Shaping a minibinder against a HAMP domain-containing protein

The surface our binder covers is mostly helical, with aromatic and aliphatic side chains bordered by charged ones. It belongs to a HAMP domain-containing protein from the Brucella/Ochrobactrum group.

Here is the target sequence: MKKPPFETLTVTKIQAAINQIEVAIAAMEGGRFDVAITLSGAAEGMLQDPPNEIHTFNHLLDRLPSDRSRKEWISILNMERDWLKHKTDWLPGDIEIDLFDVGWSIVRACVRVNAEYWTPRMEEFRVWFLEYQKEIGRSGRKGRPYNVPPAN

And here is the starting binder, 94 residues long: MDPEKMFLKLLLSLEYFPDLDEEDIADILAFFLEQFFGEDDIDAVIDYIENDDDDGDDEPLKDLKPKNPNDPELLKTLVPIVKEVVKERRERRR

Modelled complex:
């Protein structure tokens, strides 16, 4: 057991959220998708929407079918976070978490951090997840031509 | 995978990654649709989304045959939304 480098930590909300985001990214890289979702979800919950109302998830929900409430749609998106946070007597015993779930949970936290506070680690993650989305899309579309060469 | 969740993931990609172009979006959508549809139906959805002017058909994609019959109705609602986003991105790149 190693002694930590200090015995007291004082943090702002923003610093705490960034710390959790960066540990979530590391957890994702280590395959601990459950840990990554819990930490990124906590970071998202500490922060408010940006003042400029950059078209957030909330704005996009206005385009969804009207027979389901906004709260119900948000609950669907948050299912893994909520399962990991609470007693789940009413949910399946096991949960499957894929890399897309983790990536989206981290992105949702990142976009609530003002751009001036983004760390190089957060920037690297956004670029990586953008490219990951392109890569899995290309792997699923056999026979369709690509107009953009691979990034090799 | 839950089709509602697949759609929400696609909408998040569209919202948070404006640097995805229309071909990237079509590729990502095809990847998600592979869980629900066969290849011919996926091609039909992609052709519909990439078509700029398809306002003469009142019920596009009505003949889709999902692998799981549990809920194809949500996907029929969501595909036109994706088409609108793709069209907006195409026009912004000019």
């Amino acid at each position: 057991m190693k002694k930590p480098p200090f015995e007291t930590l004082t943090v702002t909300k923003i610093q705490a959220a960034i710390n959790q985001i960066e540990v979530a990214i590391a957890a994702m890289e280590g395959g601990r998708f459950d840990v990554a979702i819990t930490l990124s979800g906590a970071a998202e919950g500490m922060l408010q929407d940006p003042p400029n109302e950059i078209h957030t998830f909330n704005h996009l929900l206005d385009r969804l079918p009207s027979d389901r409430s906004r709260k119900e749609w948000i609950s669907i998106l948050n299912m893994e976070r909520d399962w990991l946070k609470h007693k789940t007597d009413w949910l399946p015993g096991d949960i499957e978490i894929d890399l897309f779930d983790v990536g989206w949970s981290i992105v949702r936290a990142c976009v609530r951090v003002n751009a001036e506070y983004w760390t190089p680690r957060m920037e690297e993650f956004r670029v990586w997840f953008l490219e990951y989305q392109k890569e899995i899309g290309r792997s699923g579309r056999k026979g369709r031509p690509y107009n953009v060469p691979p990034a090799n | 995978m839950d089709p509602e969740k697949m759609f929400l993931k696609l909408l998040l990609s569209l919202e948070y990654f404006p640097d995805l172009d229309e071909e990237d979006i079509a590729d990502i959508l095809a990847f998600f649709l592979e869980q629900f549809f066969g290849e011919d139906d996926i091609d039909a959805v992609i052709d519909y989304i990439e078509n700029d002017d398809d306002d003469g058909d009142d019920e596009p994609l009505k003949d889709l045959k999902p692998k799981n019959p549990n809920d194809p109705e949500l996907l029929k609602t969501l595909v036109p939304i994706v088409k609108e986003v793709v069209k907006e991105r195409r026009e912004r790149r000019r």

All structures and binding changes here are computed predictions, not measurements. Each round makes a substitution in the working design, our best binder so far, and is compared with it.

We begin with D43E, in the binder's third helix, where the aspartate forms a salt bridge with target R144. This variant's predicted affinity roughly matches the working design's, so we keep the aspartate. Glutamate holds no lasting contact, suggesting that this bridge contributes little.

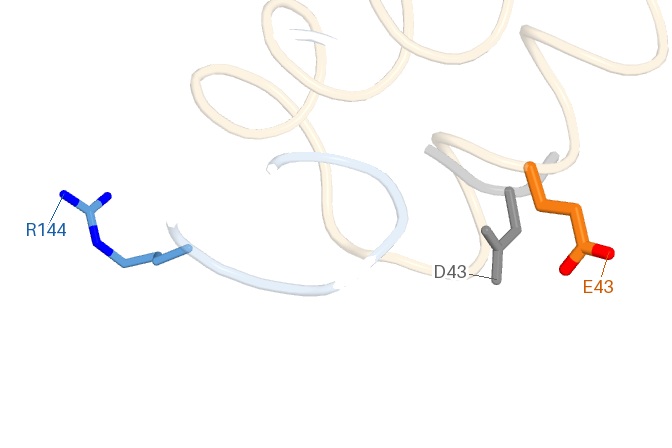
D43E near target R144, with the old side chain in gray, the new one in orange and target residues in blue. These views use one predicted model apiece and draw its polar contacts as dashes; only those that persist from model to model count as bonds in the text.

Next is K9Y, in the first helix. The lysine rests against target F100 and W104 and pairs with D101. With K9Y, the modelled complex seems about as tightly bound, and lysine stays. Tyrosine keeps both aromatic neighbors, adds target L77 and hydrogen-bonds to D101. But the binder shifts and its Y16 leaves W104, so gains and losses may cancel.

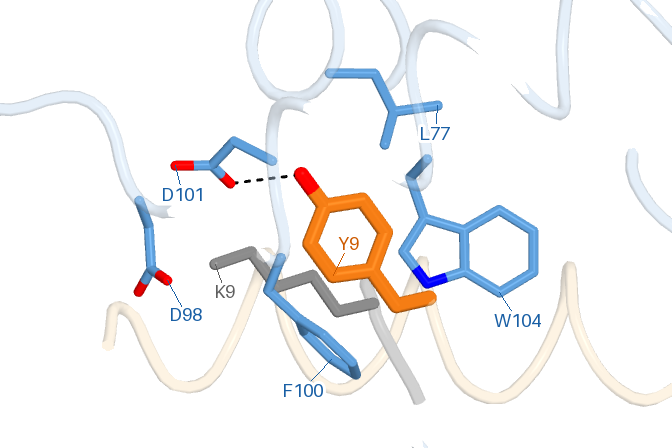
K9Y with target L77, D98, F100, D101 and W104.

Further along that helix comes S13N. The serine touches target W104 and hydrogen-bonds to Q133. Taken alone, S13N may well bind more tightly, by the prediction, and it enters the working design. Asparagine keeps the bond to Q133, while binder Y16 gains contact with target R108. Perhaps the longer amide suits the distance to Q133, letting its neighbors settle differently.

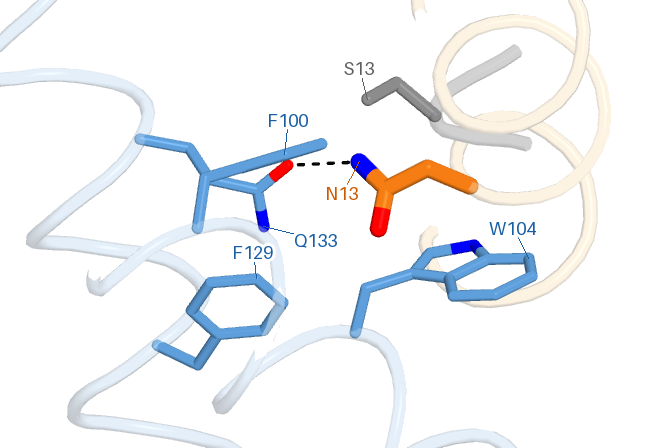
S13N with target F100, W104, F129 and Q133.

R92V changes a fourth-helix arginine that has no stable contact with the target. It makes predicted binding essentially no different, and we leave it behind. Valine does not engage the target either, which fits a position outside the interface.

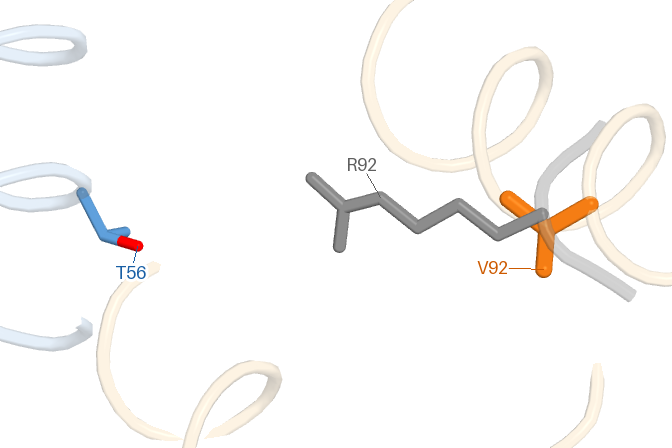
R92V with target T56.

Now consider F32V, in the second helix, where the phenylalanine lies against target F100. This variant's predicted affinity decreases, so phenylalanine remains. Valine has no consistent partner. It is hydrophobic too, but probably too short to replace the contact between rings.

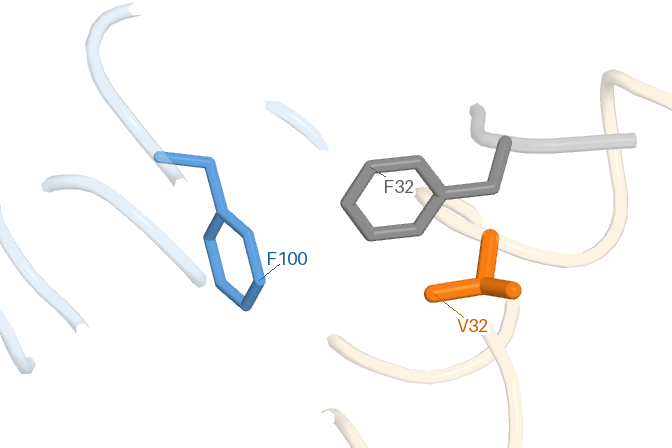
F32V with target F100.

E23Q removes a charge from the same helix, at a glutamate with no regular target partner. With E23Q, the complex is predicted to be about as tightly bound, and the working design stands. Glutamine only grazes target R141, apparently too lightly to matter.

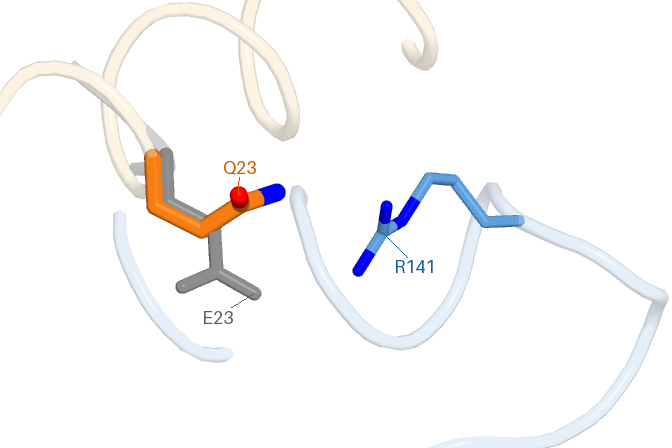
E23Q with target R141.

Next door is D24Y, replacing an aspartate that leans on target K134. On its own, this variant is expected to bind far less tightly, and we drop it. Tyrosine still touches K134 and adds a hydrogen bond to target E131, but the binder moves and its D19 loses a salt bridge to target R126. Plausibly, a small acid fits beside this lysine where a bulky ring forces a rearrangement.

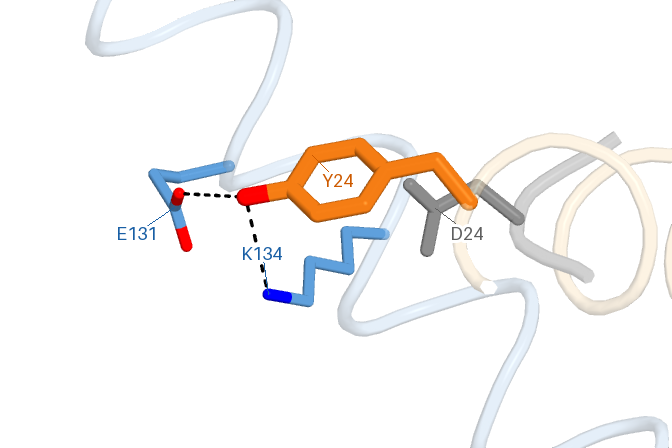
D24Y with target E131 and K134.

E84K reverses a charge in the fourth helix, where the glutamate forms a salt bridge with target R63. It leaves predicted binding about the same and is not adopted. Lysine finds no steady partner, while binder I81 picks up target L64. The bridge seems dispensable in this design, or else its loss is offset.

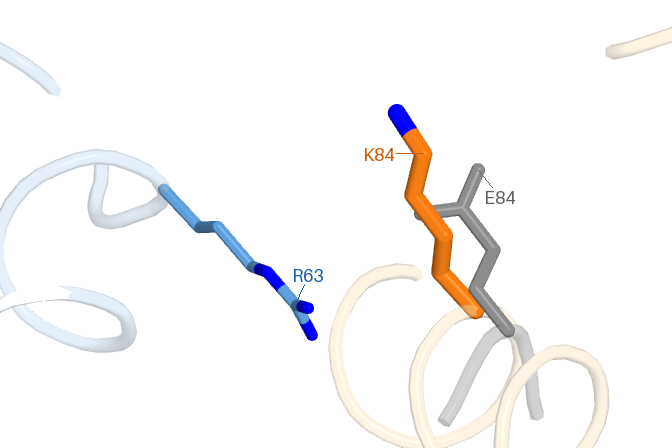
E84K with target R63.

Back in the first helix, E15L replaces a glutamate that sits against target T56. Predicted affinity falls for this variant, and we retain glutamate. Leucine touches target H55, T56, F57 and L60, yet binder Y16 loses target R108 and binder F17 loses target V107. The added hydrophobic contact may come at the expense of those aromatic neighbors.

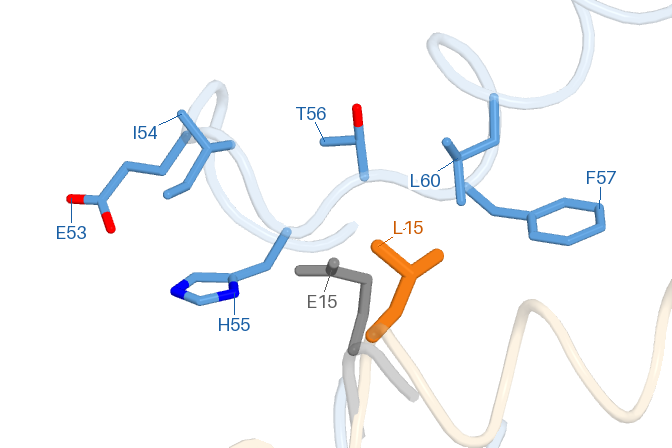
E15L with target E53, I54, H55, T56, F57 and L60.

L8K, also in the first helix, changes a leucine nestled against target L64 and W73. With L8K, the modelled complex seems much more loosely bound, so leucine stays. Lysine trades those partners for target L77, touching it and hydrogen-bonding to its backbone, and for a salt bridge with E80. These polar bonds probably cannot repay the loss of leucine from a hydrophobic patch.

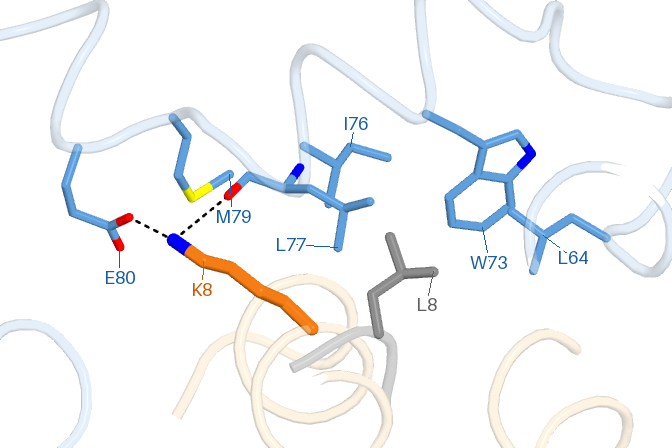
L8K with target L64, W73, I76, L77, M79 and E80.

We turn to A26E, at a second-helix alanine with no sustained target contact. Taken alone, this variant may well bind more tightly, according to the prediction, and it joins S13N in the working design. Glutamate forms a salt bridge with target R141, likely supplying the reach and charge that alanine lacks. Elsewhere, binder L8, F31 and E39 gain target F57, Y132 and K142 respectively, while binder D19 loses its bridge to R126, so the effect may extend beyond the new pair.

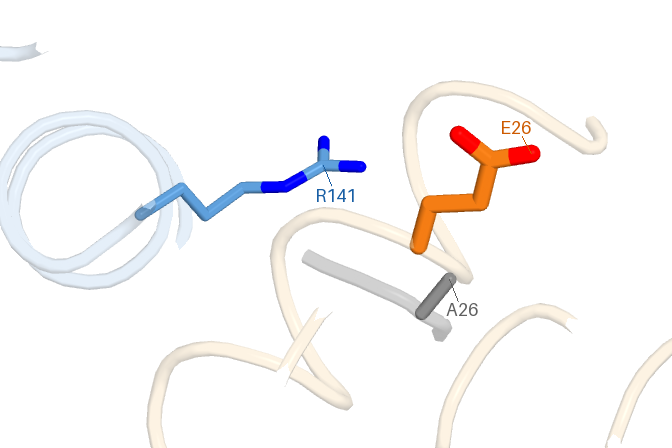
A26E with target R141, the old binder superimposed on the new pose.

E84L revisits the glutamate that now both lies against target R63 and pairs with its charge. It makes predicted binding much weaker and is set aside. Leucine scarcely reaches R63. Yet lysine also gave up this bridge, without penalty. The pairing may matter more since A26E, or leucine may suit this polar spot poorly; the contacts do not settle which.

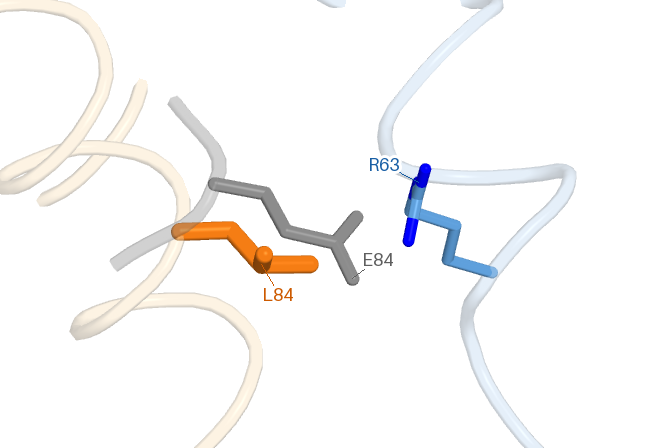
E84L with target R63.

In the same helix, T77K replaces a threonine resting on P65 in a target loop. This variant's predicted affinity drops sharply, so we keep threonine. Lysine forms a salt bridge with target D67, but the binder shifts: its D2 loses target R68, and its L8 loses target F57 and L60. A compact side chain against the proline may help keep the binder seated.

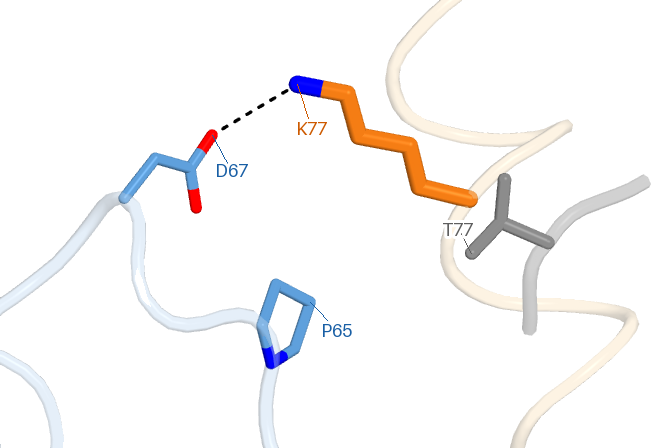
T77K with target P65 and D67.

Now K9Y returns, in a design carrying S13N and A26E. Here the lysine touches target L77 and W104 and still pairs with D101. With K9Y, the predicted complex seems far more loosely bound, and lysine is retained. Tyrosine makes the same contacts as before, and binder Y16 again leaves W104. This time binder D2 also loses target R68 and binder L8 loses target L60. The same substitution may cost more when there is a different arrangement to disturb.

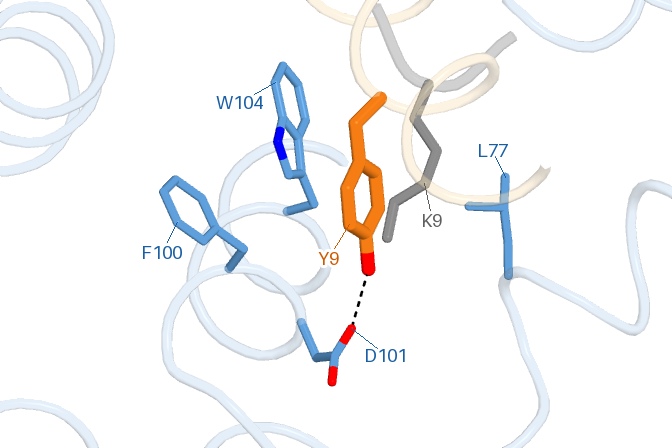
K9Y with target L77, F100, D101 and W104.

F32Y adds a hydroxyl to the second-helix ring that meets target F100. By itself, this variant is predicted to bind much less tightly, and we discard it. Tyrosine keeps F100 and hydrogen-bonds to target W104 and Q133, but the binder is displaced, again losing the D2 bridge and the L8 contacts with target F57 and L60. Valine seems too short here, while the hydroxyl may be accommodated only by moving the binder.

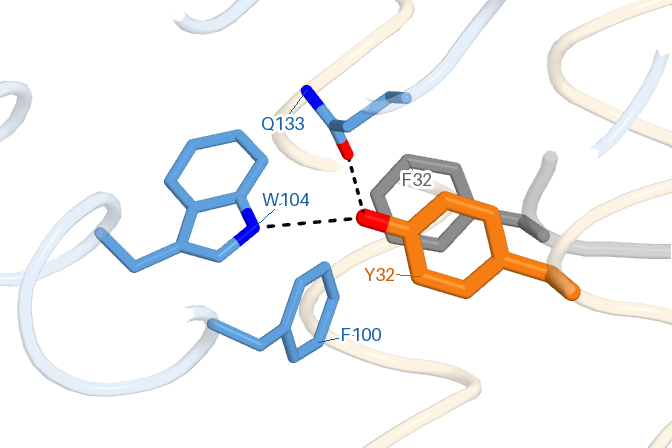
F32Y with target F100, W104 and Q133.

Y16V changes a first-helix tyrosine that spans target E53, W104, V107, R108 and V111, with a hydrogen bond to E53. It makes computed binding far weaker, so tyrosine stays. Valine holds on to just V107 and V111. The ring's breadth and its polar tip probably let it serve both the hydrophobic patch and its charged rim.

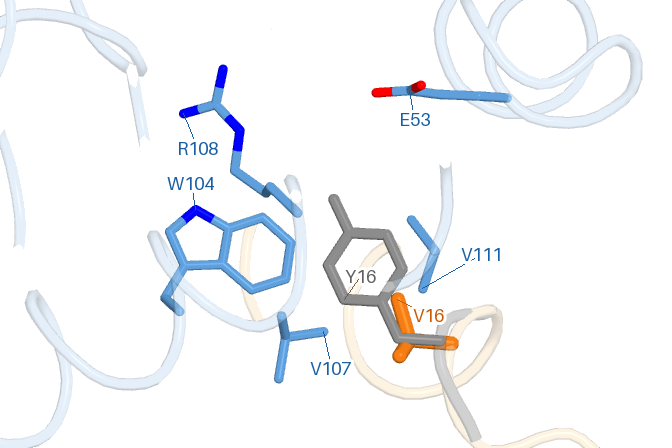
Y16V with target E53, W104, V107, R108 and V111.

F17T alters the adjoining loop, where the phenylalanine fits against target V107, R126, F129 and L130. Predicted affinity decreases greatly for this variant, and phenylalanine is kept. Threonine loses those partners and merely brushes target Q133. A small polar side chain presumably leaves this largely hydrophobic site unfilled.

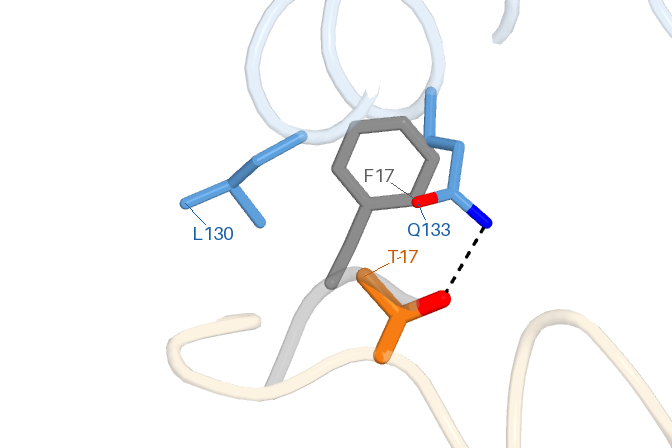
F17T with target L130 and Q133, the old binder superimposed on the new pose.

The best design overall is therefore S13N+A26E. It is predicted to bind far better than the start, and its interface is modelled with confidence.

Here is its sequence: MDPEKMFLKLLLNLEYFPDLDEEDIEDILAFFLEQFFGEDDIDAVIDYIENDDDDGDDEPLKDLKPKNPNDPELLKTLVPIVKEVVKERRERRR

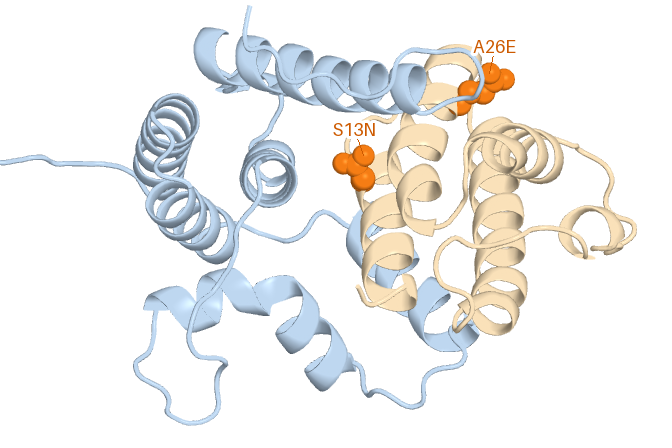
The whole final complex, with the target in pale blue, the binder in pale orange and the side chains that differ from the start as orange spheres.

So what does this target want? The predictions favor a hydrophobic center, carried by binder L8 against target F57, L60, W73 and L77, and by the binder's aromatic rings: Y16 across W104, V107 and V111, F17 against F129 and L130, and F32 against F100.

Around that center, they favor asparagine at binder position 13 for target Q133, glutamate at 26 for R141, and lysine at 9 for D101. They also favor keeping binder E15 beside target T56, D24 beside K134, T77 on P65 and, less certainly, E84 beside R63. Binder positions 23, 43 and 92 appear tolerant of the substitutions tried.

The predictions argue against shrinking the aromatic side chains, putting a charge at position 8, or adding a hydroxyl at 32. Above all, they discourage gaining a local contact at the cost of the wider fit: a new hydrogen bond or salt bridge can accompany much weaker predicted binding when the binder shifts and gives up contacts elsewhere.